# A helical minibinder against a Bacteroides TRAM domain-containing protein

The target is a TRAM domain-containing protein from Bacteroides, and the sequence used here may represent just one of its domains.

Target sequence: MVKRYPHMAIISIEREAEFESGKYVPSCKSYSLEIKGRYDPDGKTIKKNDTGNEKIVKGSFYSKYVPSIGKIIRIKIESLNIDEPVLSIDYFQTHTIISI

The site combines a strand running from Y31 to K36 with a loop spanning K64 to I69. Nearby, the target's N-terminal residues K3 and R4 add positive charge. The binder has 93 residues and meets this surface with helices 1 and 3.

Starting binder: SQREERFMALVQRLMNILNAIEEDFEDSGSIESFERLARRARRMVRIIRRIMRRNRLSPFERRVLNQFIFDYQDLEREIRAEIRRERARLAHQ

Modelled complex:
């Protein structure tokens, strides 16, 4: 039986910077969170990174349950030997897509 | 901070339980098992609401826990829809 979400990933989440007493306090801490999903290879889709440069998507990690707790900056999928910075993330009503 | 670490540990536990219910739902084949999983999901909503009532939470923490309530409620709805479909199927035998 083929499972819909057969892969376990560890995402690194950077806490958003915030102001404290009218001053900017940058985040210096990240968290690891284990999530369940499916990685699909790509190599064709083009997306812009944080600096506006176009990159070819190596693949996408689809997950149903991803809490919105900060910026997801890195994803590691041990079973597939993947350890990559996040290129982009799309939050949809029914799932989240993490592209690398 | 210690408070921040405790909250993230709670988040991980809620994620683990949610994923476990979904995995068991995917692997289950009986109405009895579906009913137990649906009750588990509903119970988690009650637990999260109790946590929210008994603790002074930041707006950020409240938003995160409300998202979990939505996710557990959505999972319960999916499971109960499957119960209805399976009961309808058995009624035609």
């Amino acid at each position: 039986m083929v499972k819909r979400y057969p892969h376990m990933a560890i995402i690194s989440i950077e806490r958003e910077a915030e102001f404290e007493s009218g001053k900017y306090v940058p985040s210096c801490k990240s968290y690891s969170l284990e999530i369940k999903g499916r990685y699909d290879p790509d190599g064709k889709t083009i997306k812009k990174n944080d600096t506006g440069n176009e990159k070819i998507v190596k693949g996408s990690f689809y997950s149903k349950y991803v809490p919105s707790i900060g910026k997801i900056i890195r994803i590691k999928i041990e079973s597939l030997n993947i350890d990559e910075p996040v290129l982009s993330i799309d939050y949809f009503q029914t799932h989240t897509i993490i592209s690398i | 901070s210690q408070r921040e670490e405790r909250f993230m540990a709670l988040v991980q536990r809620l994620m683990n339980i949610l994923n476990a219910i979904e995995e068991d739902f995917e692997d289950s084949g009986s109405i009895e098992s579906f009913e137990r999983l649906a009750r588990r999901a509903r119970r988690m909503v009650r637990i999260i609401r109790r946590i929210m009532r008994r603790n002074r939470l930041s707006p950020f923490e409240r938003r995160v826990l409300n998202q979990f309530i939505f996710d557990y409620q959505d999972l319960e709805r999916e499971i109960r829809a499957e119960i209805r479909r399976e009961r309808a199927r058995l009624a035609h035998q």

All structures and outcomes are computer predictions of binding, not measurements. Every mutation is in the binder, and each mutant is built on, and compared with, the best design so far.

## Helix 1 along the strand and loop

The pair E4V and V11M weakens the modelled interaction. Valine at position 4 stays against target R15 and Y31 but cannot keep the glutamate's salt bridge and hydrogen bond to them. Residue 11 moves from target L33 to I69, which binder M8 no longer reaches. Either mutation could be responsible.

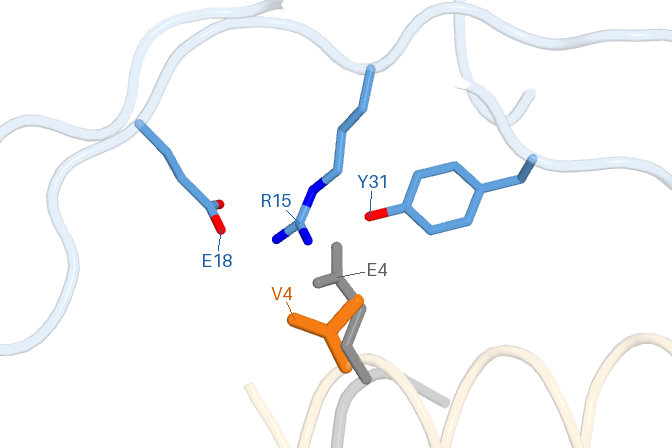
E4V near target R15 and Y31, with the old side chain in gray, the new one in orange and target residues in blue. Each close-up shows one of several predicted models, with close polar atoms joined by dashes; the text goes by what most predictions agree on, which may be fewer bonds.

L18K is disfavored by the calculation. Both leucine and lysine lie against target Y65, so the contacts alone do not explain the result. A plausible cause is that a positive charge suits this aromatic contact, on a lysine-rich surface, less well than a hydrophobic side chain does.

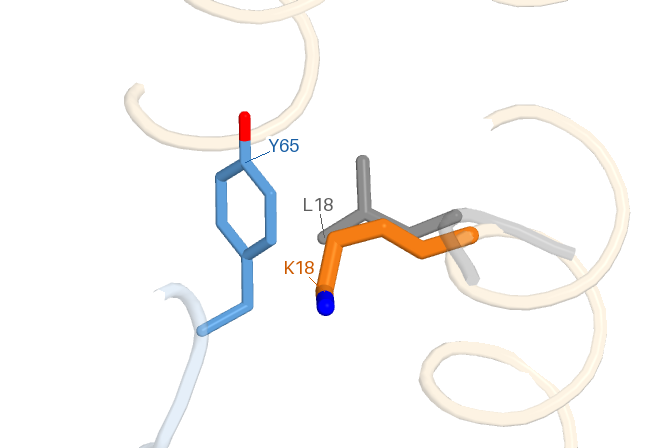
L18K beside target Y65.

## The basic patch

With E26G and F68W, the modelled interaction is essentially unchanged. Glycine gives up the glutamate's close contact with target K3 and its hydrogen bond to the R4 backbone, while tryptophan loses the phenylalanine's faint contact with target P67. New contacts may compensate, including a salt bridge from binder E22 to target R4.

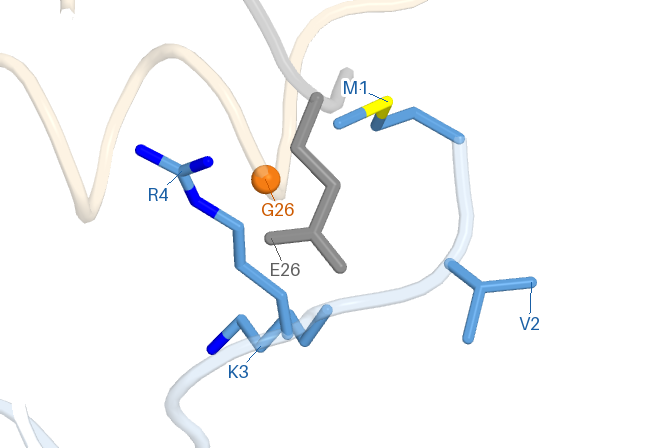
E26G and target M1, V2, K3 and R4.

Combining N19G with F68W makes the modelled interaction much weaker. Residue 19 loses target K36, binder M15 leaves target Y65, and residue 68 still only grazes target P67. Since F68W was tolerated in the previous mutant, N19G is the likelier cause. Glycine both removes a side chain and tends to destabilize a helix.

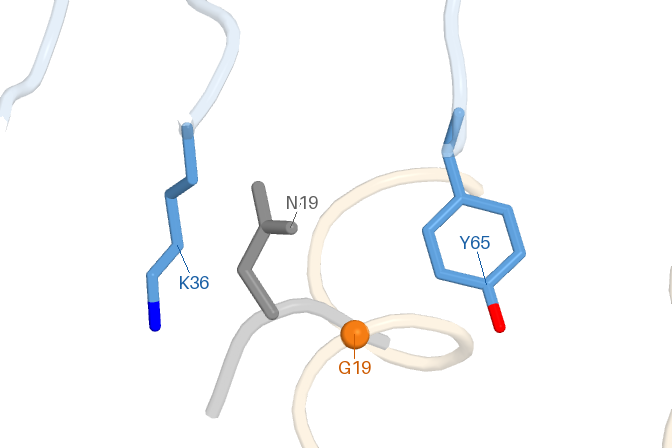
N19G with target K36 and Y65.

N19H together with E78V makes little difference to the calculation. Histidine keeps the contact with target K36 and also reaches K64, whereas valine, on helix 3, abandons the glutamate's salt bridge to K64. Position 19 appears to accept another polar side chain, although opposing effects could be cancelling.

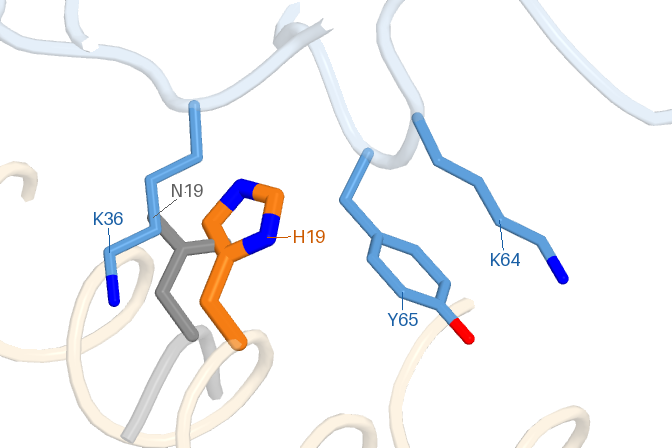
N19H among target K36, K64 and Y65.

E22A leaves the predicted interaction about where it was. The salt bridge to target K64 disappears, and alanine only brushes Y65. This ion pair seems dispensable, perhaps because binder E78 also pairs with that lysine.

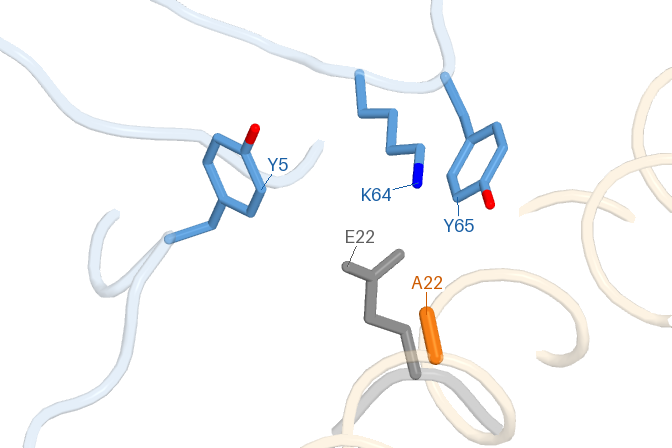
E22A near target Y5, K64 and Y65.

## The start of helix 1 and the strand edge

The modelled interaction gets stronger with E4A and M8H, and this mutant becomes the best design so far. Alanine largely withdraws from target R15 and Y31. Histidine retains the methionine's contact with Y31 and trades the one with I69 for a hydrogen bond to the target S32 backbone. Farther along the helix, binder N19 gains target M8, and binder E22 gains target R4 and Y5. Bonding to a strand's backbone could help fix the helix in place, but the two mutations are not tested separately.

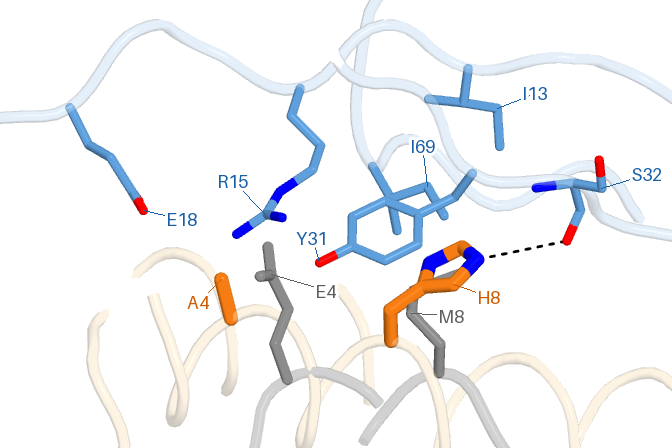
M8H and E4A with target R15, Y31, S32 and I69.

Reverting position 8 with H8M while adding M15D weakens the modelled interaction. The bond to target S32 is lost as the contact with I69 returns. Binder M15 had touched target L33, I35, Y65 and P67, but aspartate reaches only L33. A short, charged side chain probably fits this hydrophobic patch poorly, though the reversion may share the blame.

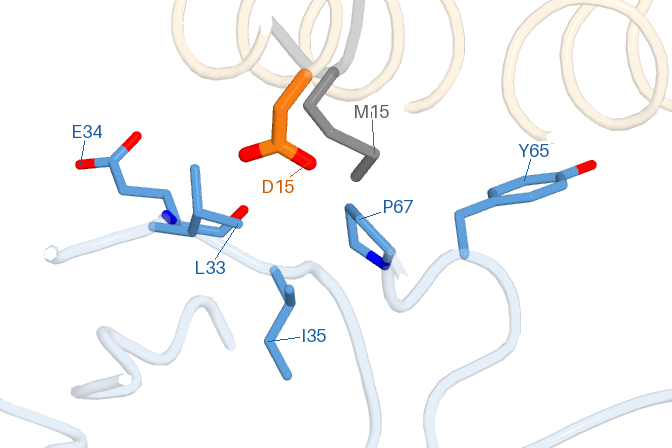
M15D facing target L33, I35, Y65 and P67.

## The target's N-terminal loop

The calculation disfavors F25L with E78W. Leucine loses the phenylalanine's contact with target M1. Tryptophan rests against target R4, replacing the salt bridges that E78 makes to R4 and K64 in the best design so far. Binder E23 and E26 also lose polar links to the N-terminal loop. Because E78V was tolerated in an earlier pairing, the missing charge may matter less than the added bulk or the loss of F25.

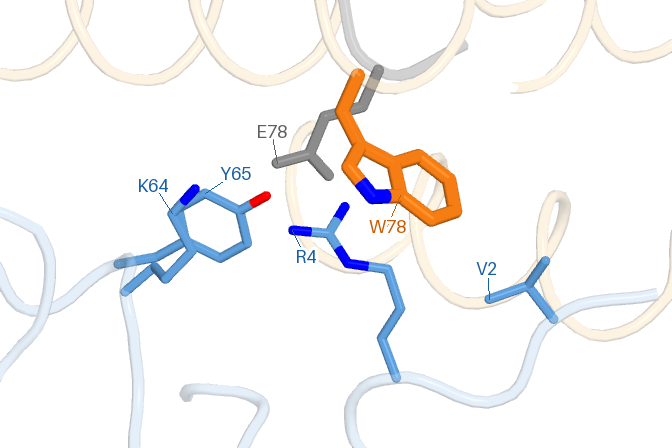
E78W near target R4, K64 and Y65.

Q2I and E26W are strongly disfavored. Position 2 has no lasting target contact before or after. Residue 26 exchanges its contact with target K3, hydrogen bonds to the R4 and Y5 backbone and salt bridge to K36 for a single partner, R4. Binder N19 and E22 lose contacts too. Given that glycine was tolerated here, the large ring probably disturbs the fit, although an effect of Q2I cannot be excluded.

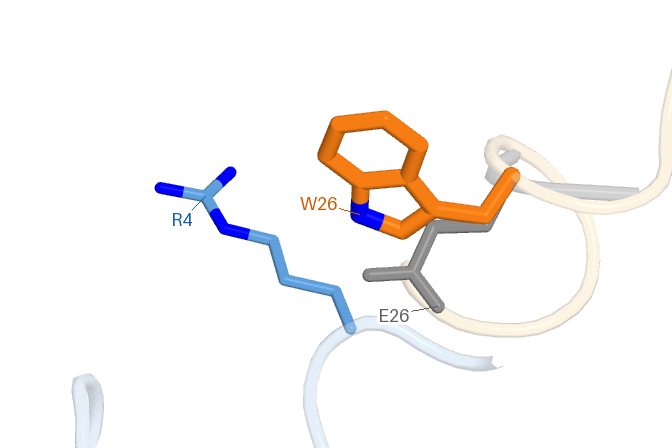
E26W beside target R4, with the old binder laid onto the new pose.

## Around target Y65 and K36

D71Y strengthens the modelled interaction and is carried forward into the best design so far. The aspartate on helix 3 touched only target Y65. Tyrosine extends across Y65, V66 and P67 and hydrogen-bonds to the V66 backbone. Its binder neighbors also engage, Q67 with target S68 and D74 with target Y65. An aromatic ring bearing a hydroxyl appears well suited to a loop that offers both nonpolar surface and accessible backbone.

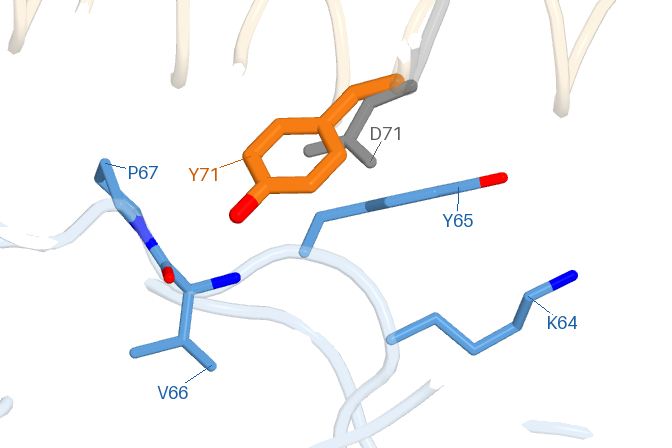
D71Y against target K64, Y65, V66 and P67.

E26Q has no appreciable effect on the modelled interaction. Glutamine keeps the hydrogen bond to the target Y5 backbone but loses the contact with K3 and the salt bridge to K36. As with glycine, the negative charge appears unnecessary.

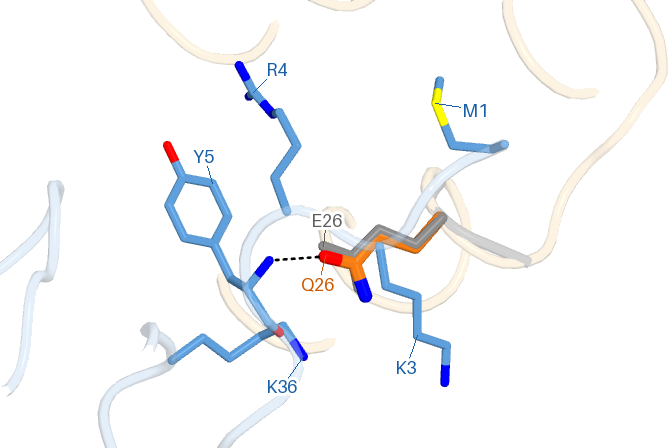
E26Q with target K3, R4, Y5 and K36.

For L75I with E82R, the calculation shows no clear preference. Isoleucine turns a marginal contact with target Y65 into a closer one, while arginine loses the glutamate's slight contact with target M1. Both positions seem peripheral.

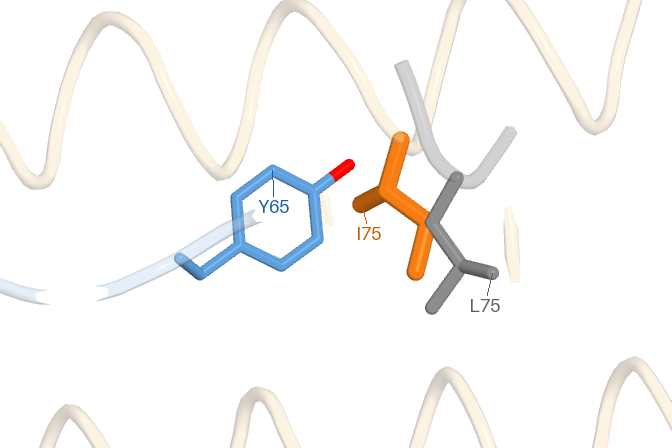
L75I next to target Y65.

Y71W gives a weaker modelled interaction. Tryptophan still covers target Y65, V66 and P67, but the hydrogen bond to the V66 backbone is gone. On helix 1, binder Q12 and N19 lose their existing backbone bonds to the target strand, with Q12 switching to E34. A larger ring apparently cannot replace the particular geometry of tyrosine.

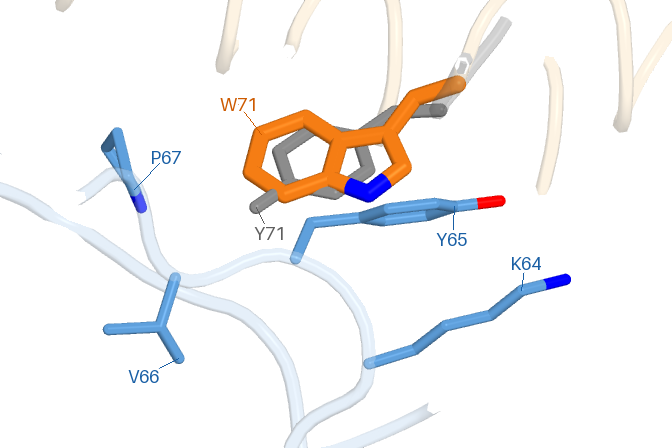
Y71W over target Y65, V66 and P67.

E23R and E82K together are roughly neutral in the calculation. Arginine forfeits the glutamate's salt bridges to target K3 and K36 and only skims K36, while lysine at position 82 stays clear of the target. The contacts do not explain why reversing a charge beside two lysines costs so little.

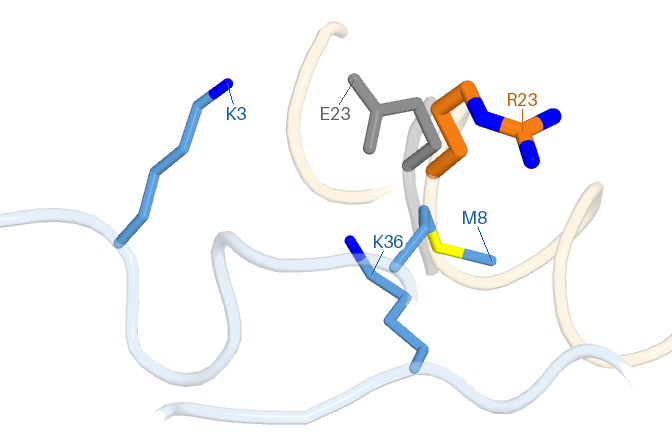
E23R near target K3, M8 and K36.

Q12N with Y71H weakens the modelled interaction. The shorter asparagine loses the glutamine's hydrogen bond to the target S32 backbone and most of its contact with L33. Histidine stays against target Y65 and bonds to the K64 backbone, but no longer reaches V66 or P67. Binder D74 also loses target Y65. Both side chains may simply be too short, and their effects cannot be separated.

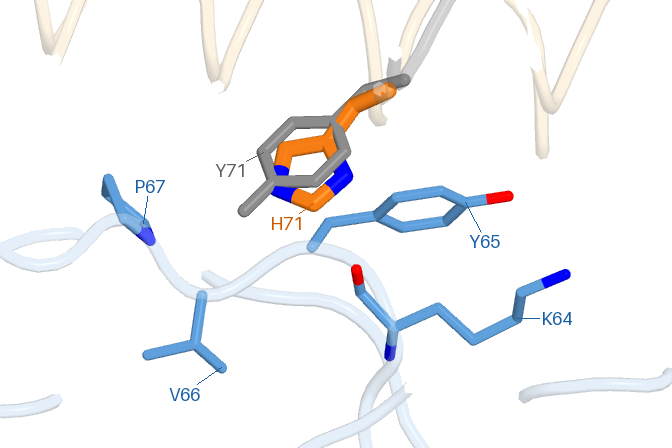
Y71H alongside target K64, Y65, V66 and P67.

## The complete interface

The best design overall carries E4A, M8H and D71Y. Its modelled interaction is far stronger than that of the starting binder, and its interface is predicted with confidence.

Final binder: SQRAERFHALVQRLMNILNAIEEDFEDSGSIESFERLARRARRMVRIIRRIMRRNRLSPFERRVLNQFIFYYQDLEREIRAEIRRERARLAHQ

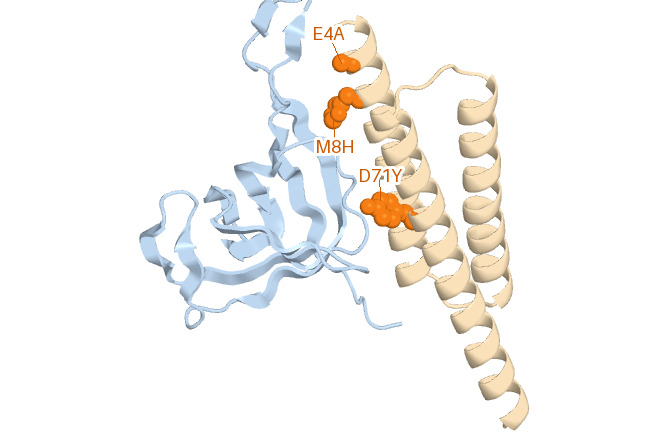
The final complex, with the target in pale blue, the binder in pale orange and the side chains that differ from the start as orange spheres.

The predictions favor a binder that pairs nonpolar coverage with hydrogen bonds to the target backbone. The clearest preference is for tyrosine at binder position 71, spanning target Y65 to P67 and bonding to V66. Aspartate, tryptophan and, in a double mutant, histidine all fare worse there. On helix 1, the calculation favors hydrophobic L18 against target Y65. Paired mutations also support M15 in the hydrophobic patch, H8 (with A4) and Q12 along the strand backbone, and a polar side chain at position 19 beside target K36.

The binder's glutamates at 22, 23, 26 and 78 complement the target's basic patch, yet each can be replaced in at least one mutant with little predicted cost. The changes to avoid are lysine at 18 and, on the less certain evidence of double mutants, aspartate at 15, glycine at 19 and bulky tryptophan at 26 or 78.